Interviewer: What surface of the target does the binder cover?

Designer: The edge of a sheet and a neighbouring helix on a Spirochaetota glucosamine/galactosamine-6-phosphate isomerase domain-containing protein. All structures and binding changes here are computed, and none is confirmed by measurement.

Interviewer: The target sequence is: MSLTLFRFTDEASWIEAGLDIFRGLFRQAPDRKNVERRGGALHIALSGGSTPIALYKAMAADSACSELSNGLDLHFWVGDEREVPAESSERNGKMIQDMLGGGCRWEKRPILHLWPEGDREKACVLYAEELRRAMGDRPVFELVLLGMGQDGHTAGLFTIDDIERGREGEHCLSTDAPSEPRNRMTMSAQLLRNGRTHLVLLKGGGKNAMLEALLAGSVRLPIREVLNGDSRIFQLC

The starting binder is: MDDDLEVIYNILKHEISGDNRERVEEIYRKIKEAIEAFGGEVIIIPVVKDGENYLEIYFPETKNSFRFYFK

Structure prediction before any mutation:
């Protein structure tokens, strides 16, 4: 199990390193055989929040990403969502649509899979059906992009109970955050963990003690239960 | 191929000015050797700001630190 921390002092370098993760993934995808890459389809789970906005903007304008993606059937998914109107500033799907949909300057646009608006229980059922339709009964993302909260949570997974509920075949869950907006929908821990590689984006040094504990394995955190043996943290300090 | 080493190589390629491939390869080789020799957990710290252009490799278990200047 490998988790490597990259600590950047410069935002441009941090963004460029993030872009290189996507560029490398797009470049290698046509040459790889795996059970989840059917017909050239490449599936990536994205995080919301403010931390990845600069990276999404840069990616949407990146000529290398545009050129490399022309040979792919590229699908972006959203790891978790808030039960708020689709046009709310707190909606992850709105930000992702703005940055990688309307703001995308690529020649071939990616397919964006946004959570349905409305009742969170119904949204979970519909999103799980869309996952199965696109990737079959055992979806596997080539990359899972994550954030980390002050409490070590990721996506909409705040407690060990949230981790345990998603172990067997259930792709999407409704969960309760400790702060507003409280009503969440999330990919399950099992679904996120099954990704082939994981990238955690962090901004600021306020989480350094948590990061050291995570790397040492001295505490059990929700994010630790989602990461696998091919995980990296890109921290901007 | 180690994906962490690829991230390091790309950082060096972006930060070392011009088409100085020999310089990139030289520094990359030294970093790779250090990582392989120590093993275990490592923290990679690219420092790019006024007059401080280096990549630091920190091994928290032994508290060893090495700096590889881009210049």
């Amino acid at each position: 199990m490998s988790l490597t921390l990259f600590r950047f002092t410069d935002e441009a370098s941090w963004i460029e390193a993030g872009l290189d993760i996507f560029r490398g993934l797009f470049r290698q995808a046509p040459d790889r055989k795996n059970v989840e890459r059917r017909g050239g389809a490449l599936h990536i789970a994205l995080s919301g929040g403010s931390t990845p906005i600069a990276l999404y903007k840069a990616m949407a304008a990146d000529s290398a990403c545009s050129e490399l993606s022309n040979g792919l059937d590229l699908h972006f998914w959203v790891g978790d969502e808030r039960e708020v109107p689709a046009e709310s500033s707190e909606r992850n799907g709105k930000m992702i649509q703005d940055m990688l949909g309307g703001g995308c300057r690529w020649e071939k646009r990616p397919i964006l899979h946004l959570w349905p608006e409305g009742d969170r229980e119904k949204a979970c059922v519909l999103y799980a059906e869309e996952l199965r339709r696109a990737m079959g009964d055992r979806p596997v993302f080539e990359l899972v992009l994550l954030g980390m909260g002050q409490d070590g949570h990721t996506a909409g997974l705040f407690t060990i109970d949230d981790i345990e509920r998603g172990r067997e075949g259930e792709h999407c869950l409704s969960t309760d955050a400790p702060s507003e907006p409280r009503n969440r929908m999330t990919m399950s821990a099992q679904l996120l963990r099954n990704g082939r590689t994981h990238l955690v984006l962090l901004k600021g040094g306020g989480k350094n003690a948590m990061l050291e504990a995570l790397l040492a394995g001295s505490v059990r955190l929700p994010i630790r239960e989602v990461l696998n043996g091919d995980s990296r943290i890109f921290q901007l300090c | 191929m180690d994906d962490d080493l690829e991230v390091i190589y790309n950082i060096l390629k972006h930060e070392i000015s011009g088409d100085n491939r020999e310089r990139v390869e030289e520094i990359y080789r030294k970093i790779k050797e250090a990582i392989e020799a120590f093993g275990g957990e490592v923290i990679i710290i690219p420092v790019v700001k006024d007059g401080e252009n280096y990549l630091e490799i920190y091994f928290p278990e032994t508290k060893n630190s090495f700096r590889f200047y881009f210049k």

How do they meet?

Designer: The binder's first strand pairs with the target's edge strand through backbone hydrogen bonds from I44 to target L5 and R7. Its first helix lies alongside, setting V7, I8 and I11 against the target's aromatic F6, F8 and F234. Polar contacts flank this patch.

Interviewer: Up, down or flat: how does E6D+I45M affect binding?

Designer: Flat, by prediction. Binder E6 only grazes target Q28, so shortening it gives up little, and M45 rests against target R7 as isoleucine does. The start remains the running best.

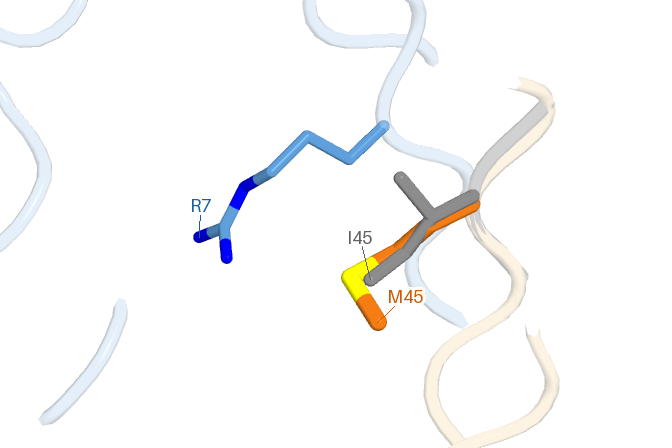
I45M beside target R7, with old side chains gray, new ones orange and target residues blue. Here and below, any dashes link polar atoms that lie close in one sampled model; the text goes by what most predictions agree on, which may be fewer bonds.

Interviewer: Would I11N+E41F bind less well than the running best?

Designer: Yes, far less well in the prediction, with no reliable placement. Binder I11 normally meets target F8, and loop residue E41 meets target L215. Polar asparagine plausibly suits the aromatic patch poorly, though either change could be responsible.

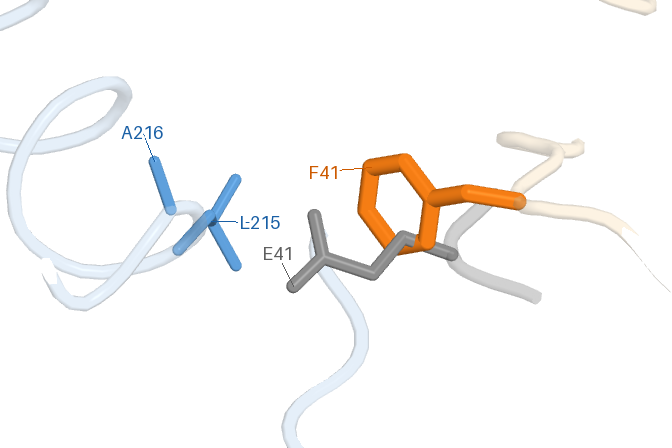
E41F near target L215 and A216.

Interviewer: Any binding benefit from E41K+I44R?

Designer: None. It's a large predicted liability, leaving the binding position uncertain. Binder I44 covers target F6, where a charged arginine may be hard to bury. The charge reversal at 41 could contribute too.

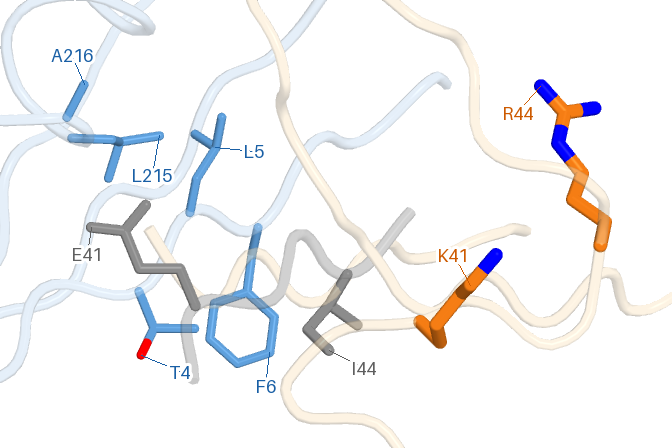
I44R and E41K near target T4, L5, F6 and L215.

Interviewer: Were the binder to carry I11A+E15K, how would it fare?

Designer: Likely far worse, with no convincing arrangement. Alanine shrinks the side chain covering target F8, while lysine replaces the carboxylate that hydrogen-bonds to target S13. Either loss could matter.

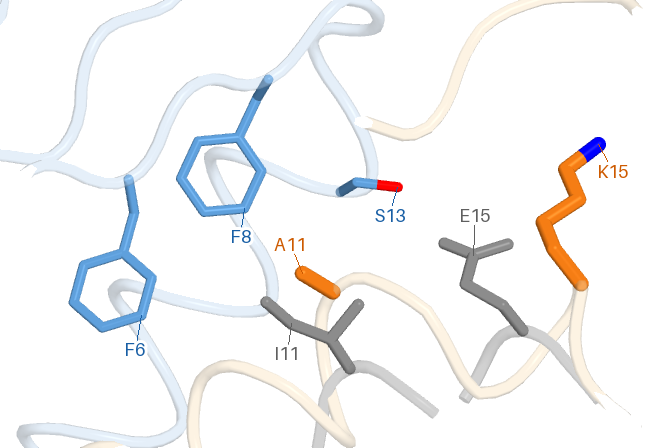
I11A and E15K near target F6, F8 and S13.

Interviewer: Would N10T+E15D tighten or loosen the grip?

Designer: Loosen it, as modelled, and the binder sits differently. Its N10 lies against target D20 and its E15 reaches target S13, but neither replacement holds a steady contact. Aspartate keeps the charge, so reach may matter at 15.

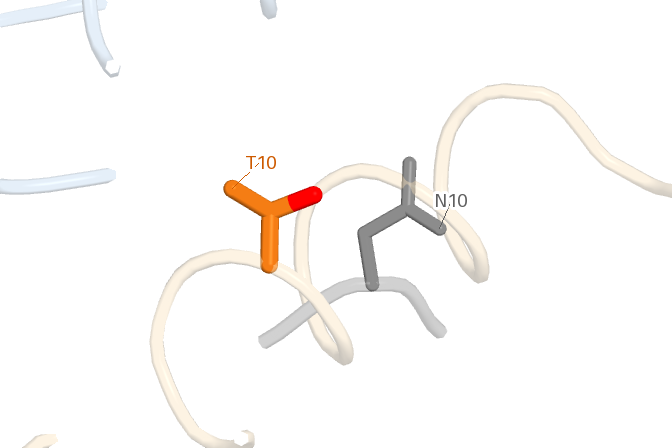
N10T, with the old binder overlaid on the new pose.

Interviewer: How does binding shift, if at all, with I43V+P46V?

Designer: Sharply downward in the prediction, with no dependable pose. In the running best, I43 rests on target L5 and P46 on target F8. Both replacements stay hydrophobic, and the contacts don't explain the drop.

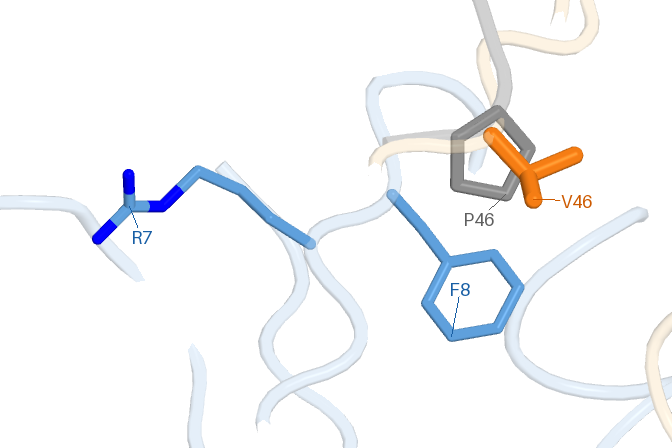
P46V near target R7 and F8.

Interviewer: Up, down or flat for H14Y?

Designer: Predicted far down. Binder H14 hydrogen-bonds to target E16 and D20, whereas tyrosine merely leans on target S13 and E16. Binder D3 also loses its salt bridge to target R232. Those lost polar contacts may be the cost in this setting.

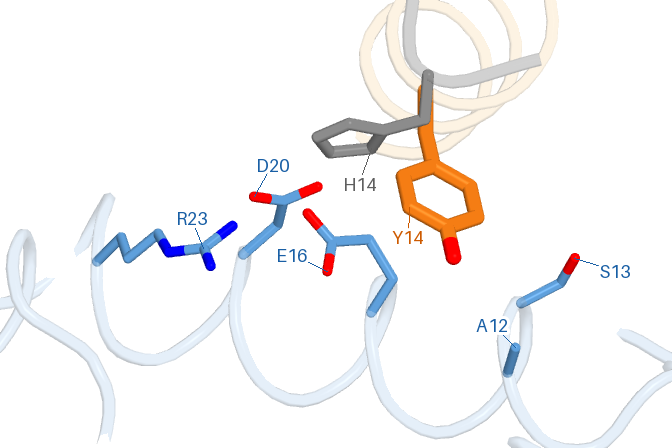
H14Y near target S13, E16 and D20.

Interviewer: Would V42T bind less well?

Designer: Yes, the prediction is plainly weaker. Binder V42 just brushes target T4 and L5. Threonine gains a backbone hydrogen bond to that L5, but the bridge from binder D3 to target R232 disappears. An extra bond alone guarantees nothing.

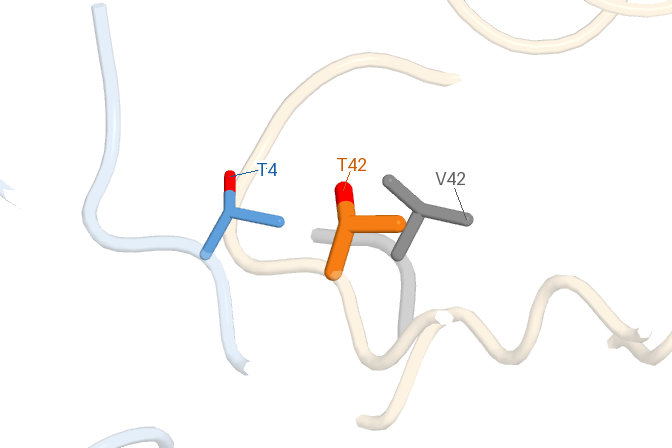
V42T beside target T4.

Interviewer: Any benefit from I43A+I44V?

Designer: None, it's a predicted liability. The smaller residues still touch target L5 and F6 and keep the strand pairing, but the binder shifts. Despite a new salt bridge from E41 to target R224, P46 leaves target F8, and N10 replaces H14 in hydrogen-bonding to target D20. The isoleucines' bulk may help seat the strand.

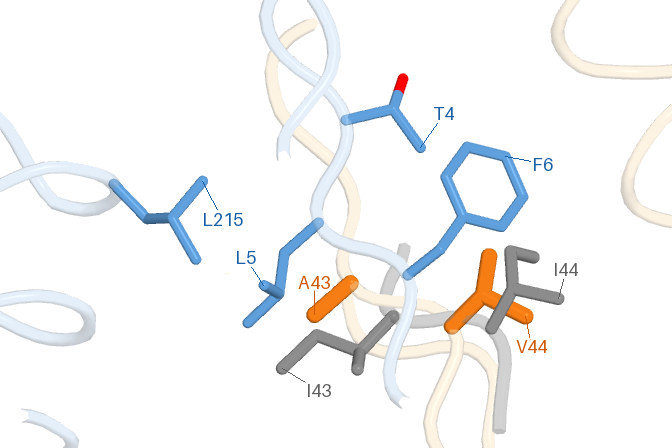
I44V and I43A near target T4, L5 and F6.

Interviewer: How would a binder carrying H14Y+I45Y fare?

Designer: Likely far worse, with no trustworthy placement. Bulky rings replace the histidine bonded to target E16 and D20 and the isoleucine against target R7. H14Y alone already fares badly, so I45Y's share is unclear.

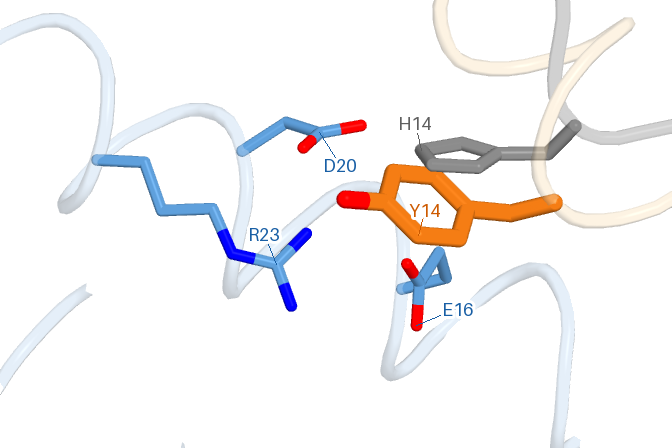
H14Y near target E16, D20 and R23.

Interviewer: Would V47A tighten or loosen the grip?

Designer: Loosen it greatly, by prediction, leaving no settled pose. Binder V47 hardly reaches target T9, so contacts don't explain this. Valine favors strands and may support the binder's own fold.

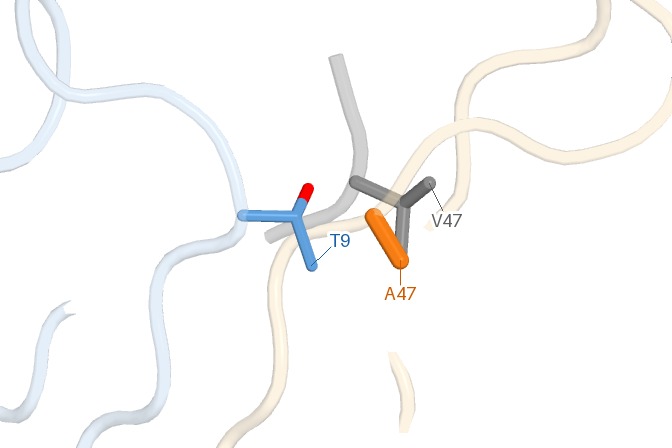
V47A beside target T9.

Interviewer: Can you tell me how binding shifts with E6P+E41V?

Designer: Steeply downward, as computed. V41 keeps the contact with target L215, while P6 skims target D20 instead of Q28. The binder moves, gaining backbone bonds to target L3 but losing D3's bridge to target R232 and D4's hydrogen bond to target T4. Proline inside the helix may distort it.

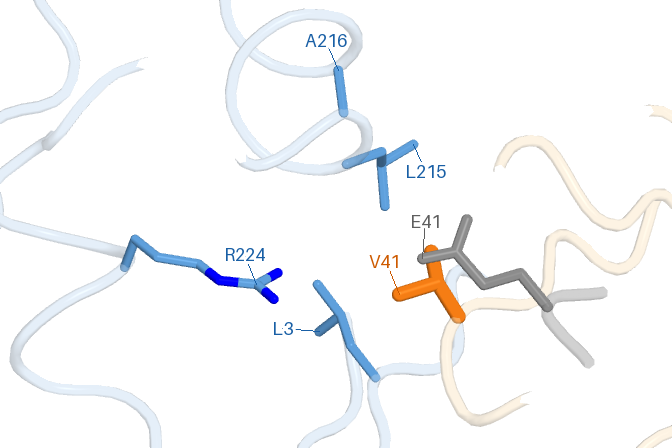
E41V near target L3, L215 and R224.

Interviewer: Up, down or flat for D4A?

Designer: Up, in the prediction, making this the running best. Aspartate hydrogen-bonds to target T4 and forms a salt bridge with target R232. Alanine gives up both and nestles against target T4 and F6, while binder M1 and D3 gain contacts with target D230. A small, helix-friendly group may fit better beside the aromatic patch.

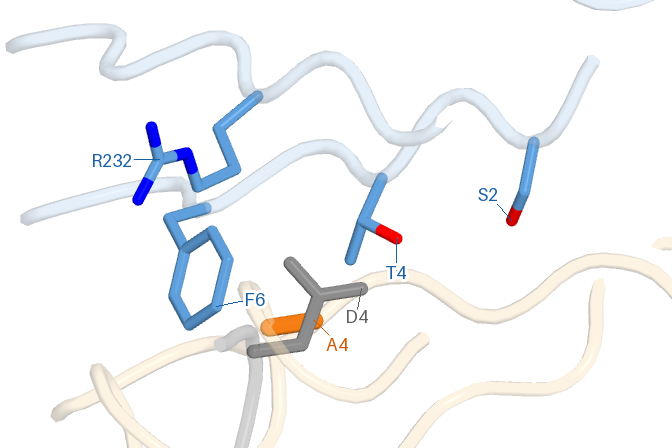
D4A near target T4, F6 and R232.

Interviewer: Would H14R+I45S bind less well than that design?

Designer: No, about as well by prediction, so only D4A carries forward. Arginine trades histidine's hydrogen bonds for a salt bridge to target D20, while serine almost loses touch with target R7. A gain and a loss may cancel.

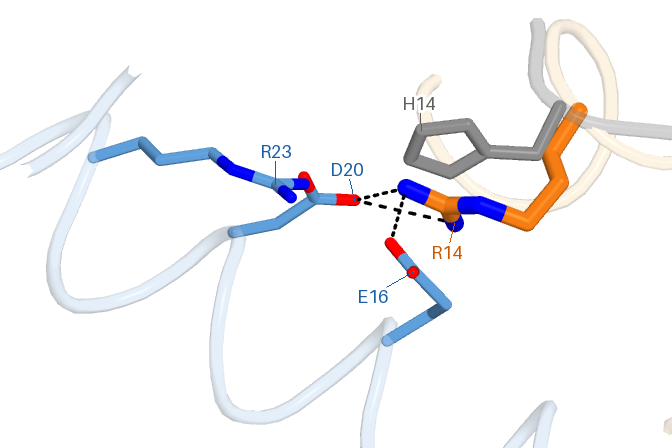
H14R near target E16, D20 and R23.

Interviewer: Any benefit from D3P+P46V?

Designer: Yes, a predicted benefit, and both changes join the running best. Proline, well tolerated at a helix's start, keeps contact with target D230 and R232 while removing a negative charge beside that aspartate. V46 still covers target F8 and now pairs its backbone with target R7 and T9, helped by an amide hydrogen that proline lacks. Neither change is isolated, and P46V fares badly alongside I43V.

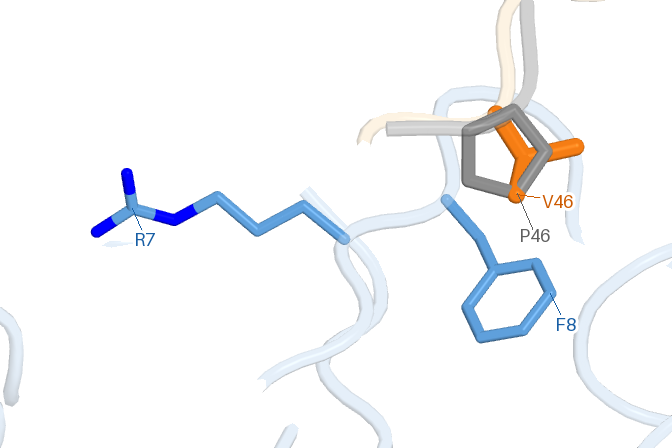
P46V near target R7 and F8.

Interviewer: Were that binder to carry H14Y+I45D, how would it fare?

Designer: Likely better, so both are kept. D45 stays against target R7 and adds a salt bridge. Y14 rests on target E16, giving up histidine's hydrogen bonds. Given tyrosine's earlier showing, the bridge is the likelier source, but the background differs too.

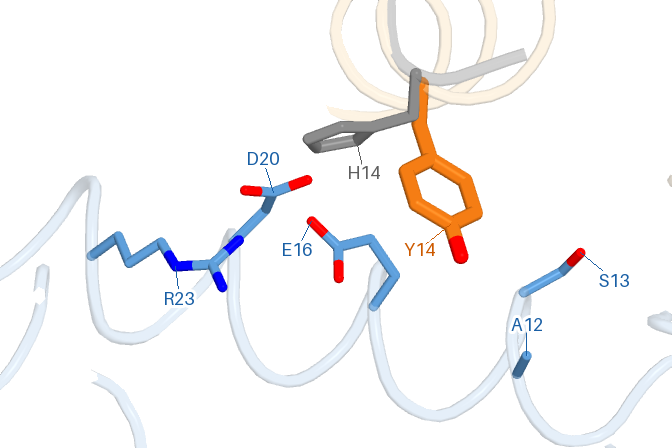
H14Y near target S13, E16 and D20.

Interviewer: Which design is best overall?

Designer: The one carrying D3P+D4A+H14Y+I45D+P46V, predicted to bind far better than the start, with a confidently modelled interface: MDPALEVIYNILKYEISGDNRERVEEIYRKIKEAIEAFGGEVIIDVVVKDGENYLEIYFPETKNSFRFYFK

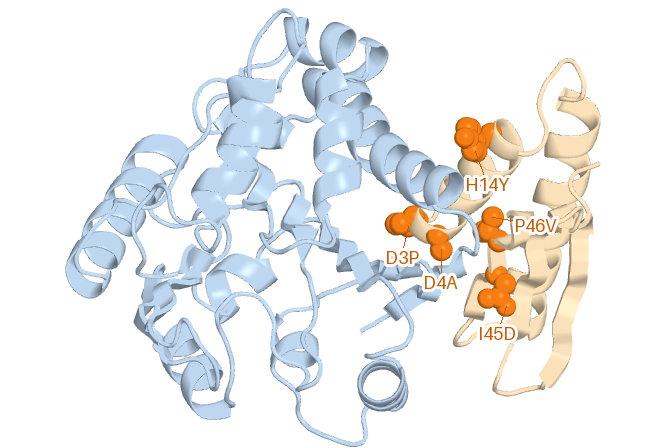
The final complex, with the target pale blue, the binder pale orange and changed side chains as orange spheres.

Interviewer: What does this target want from a binder?

Designer: The predictions favor a strand whose positions 44 and 46 pair with the backbone of target L5, R7 and T9. They favor hydrophobic side chains at binder 7, 8, 11, 44 and 46 over the aromatic patch, isoleucine at 43 against target L5, and valines at 42 and 47. Around the edges, the best design has uncharged residues at 3 and 4, glutamate at 15 for target S13, and aspartate at 45 for target R7. Position 14 depends on context.

They argue against shrinking the hydrophobic core, putting polar groups into it or placing proline within the helix, though those warnings rest mostly on paired changes.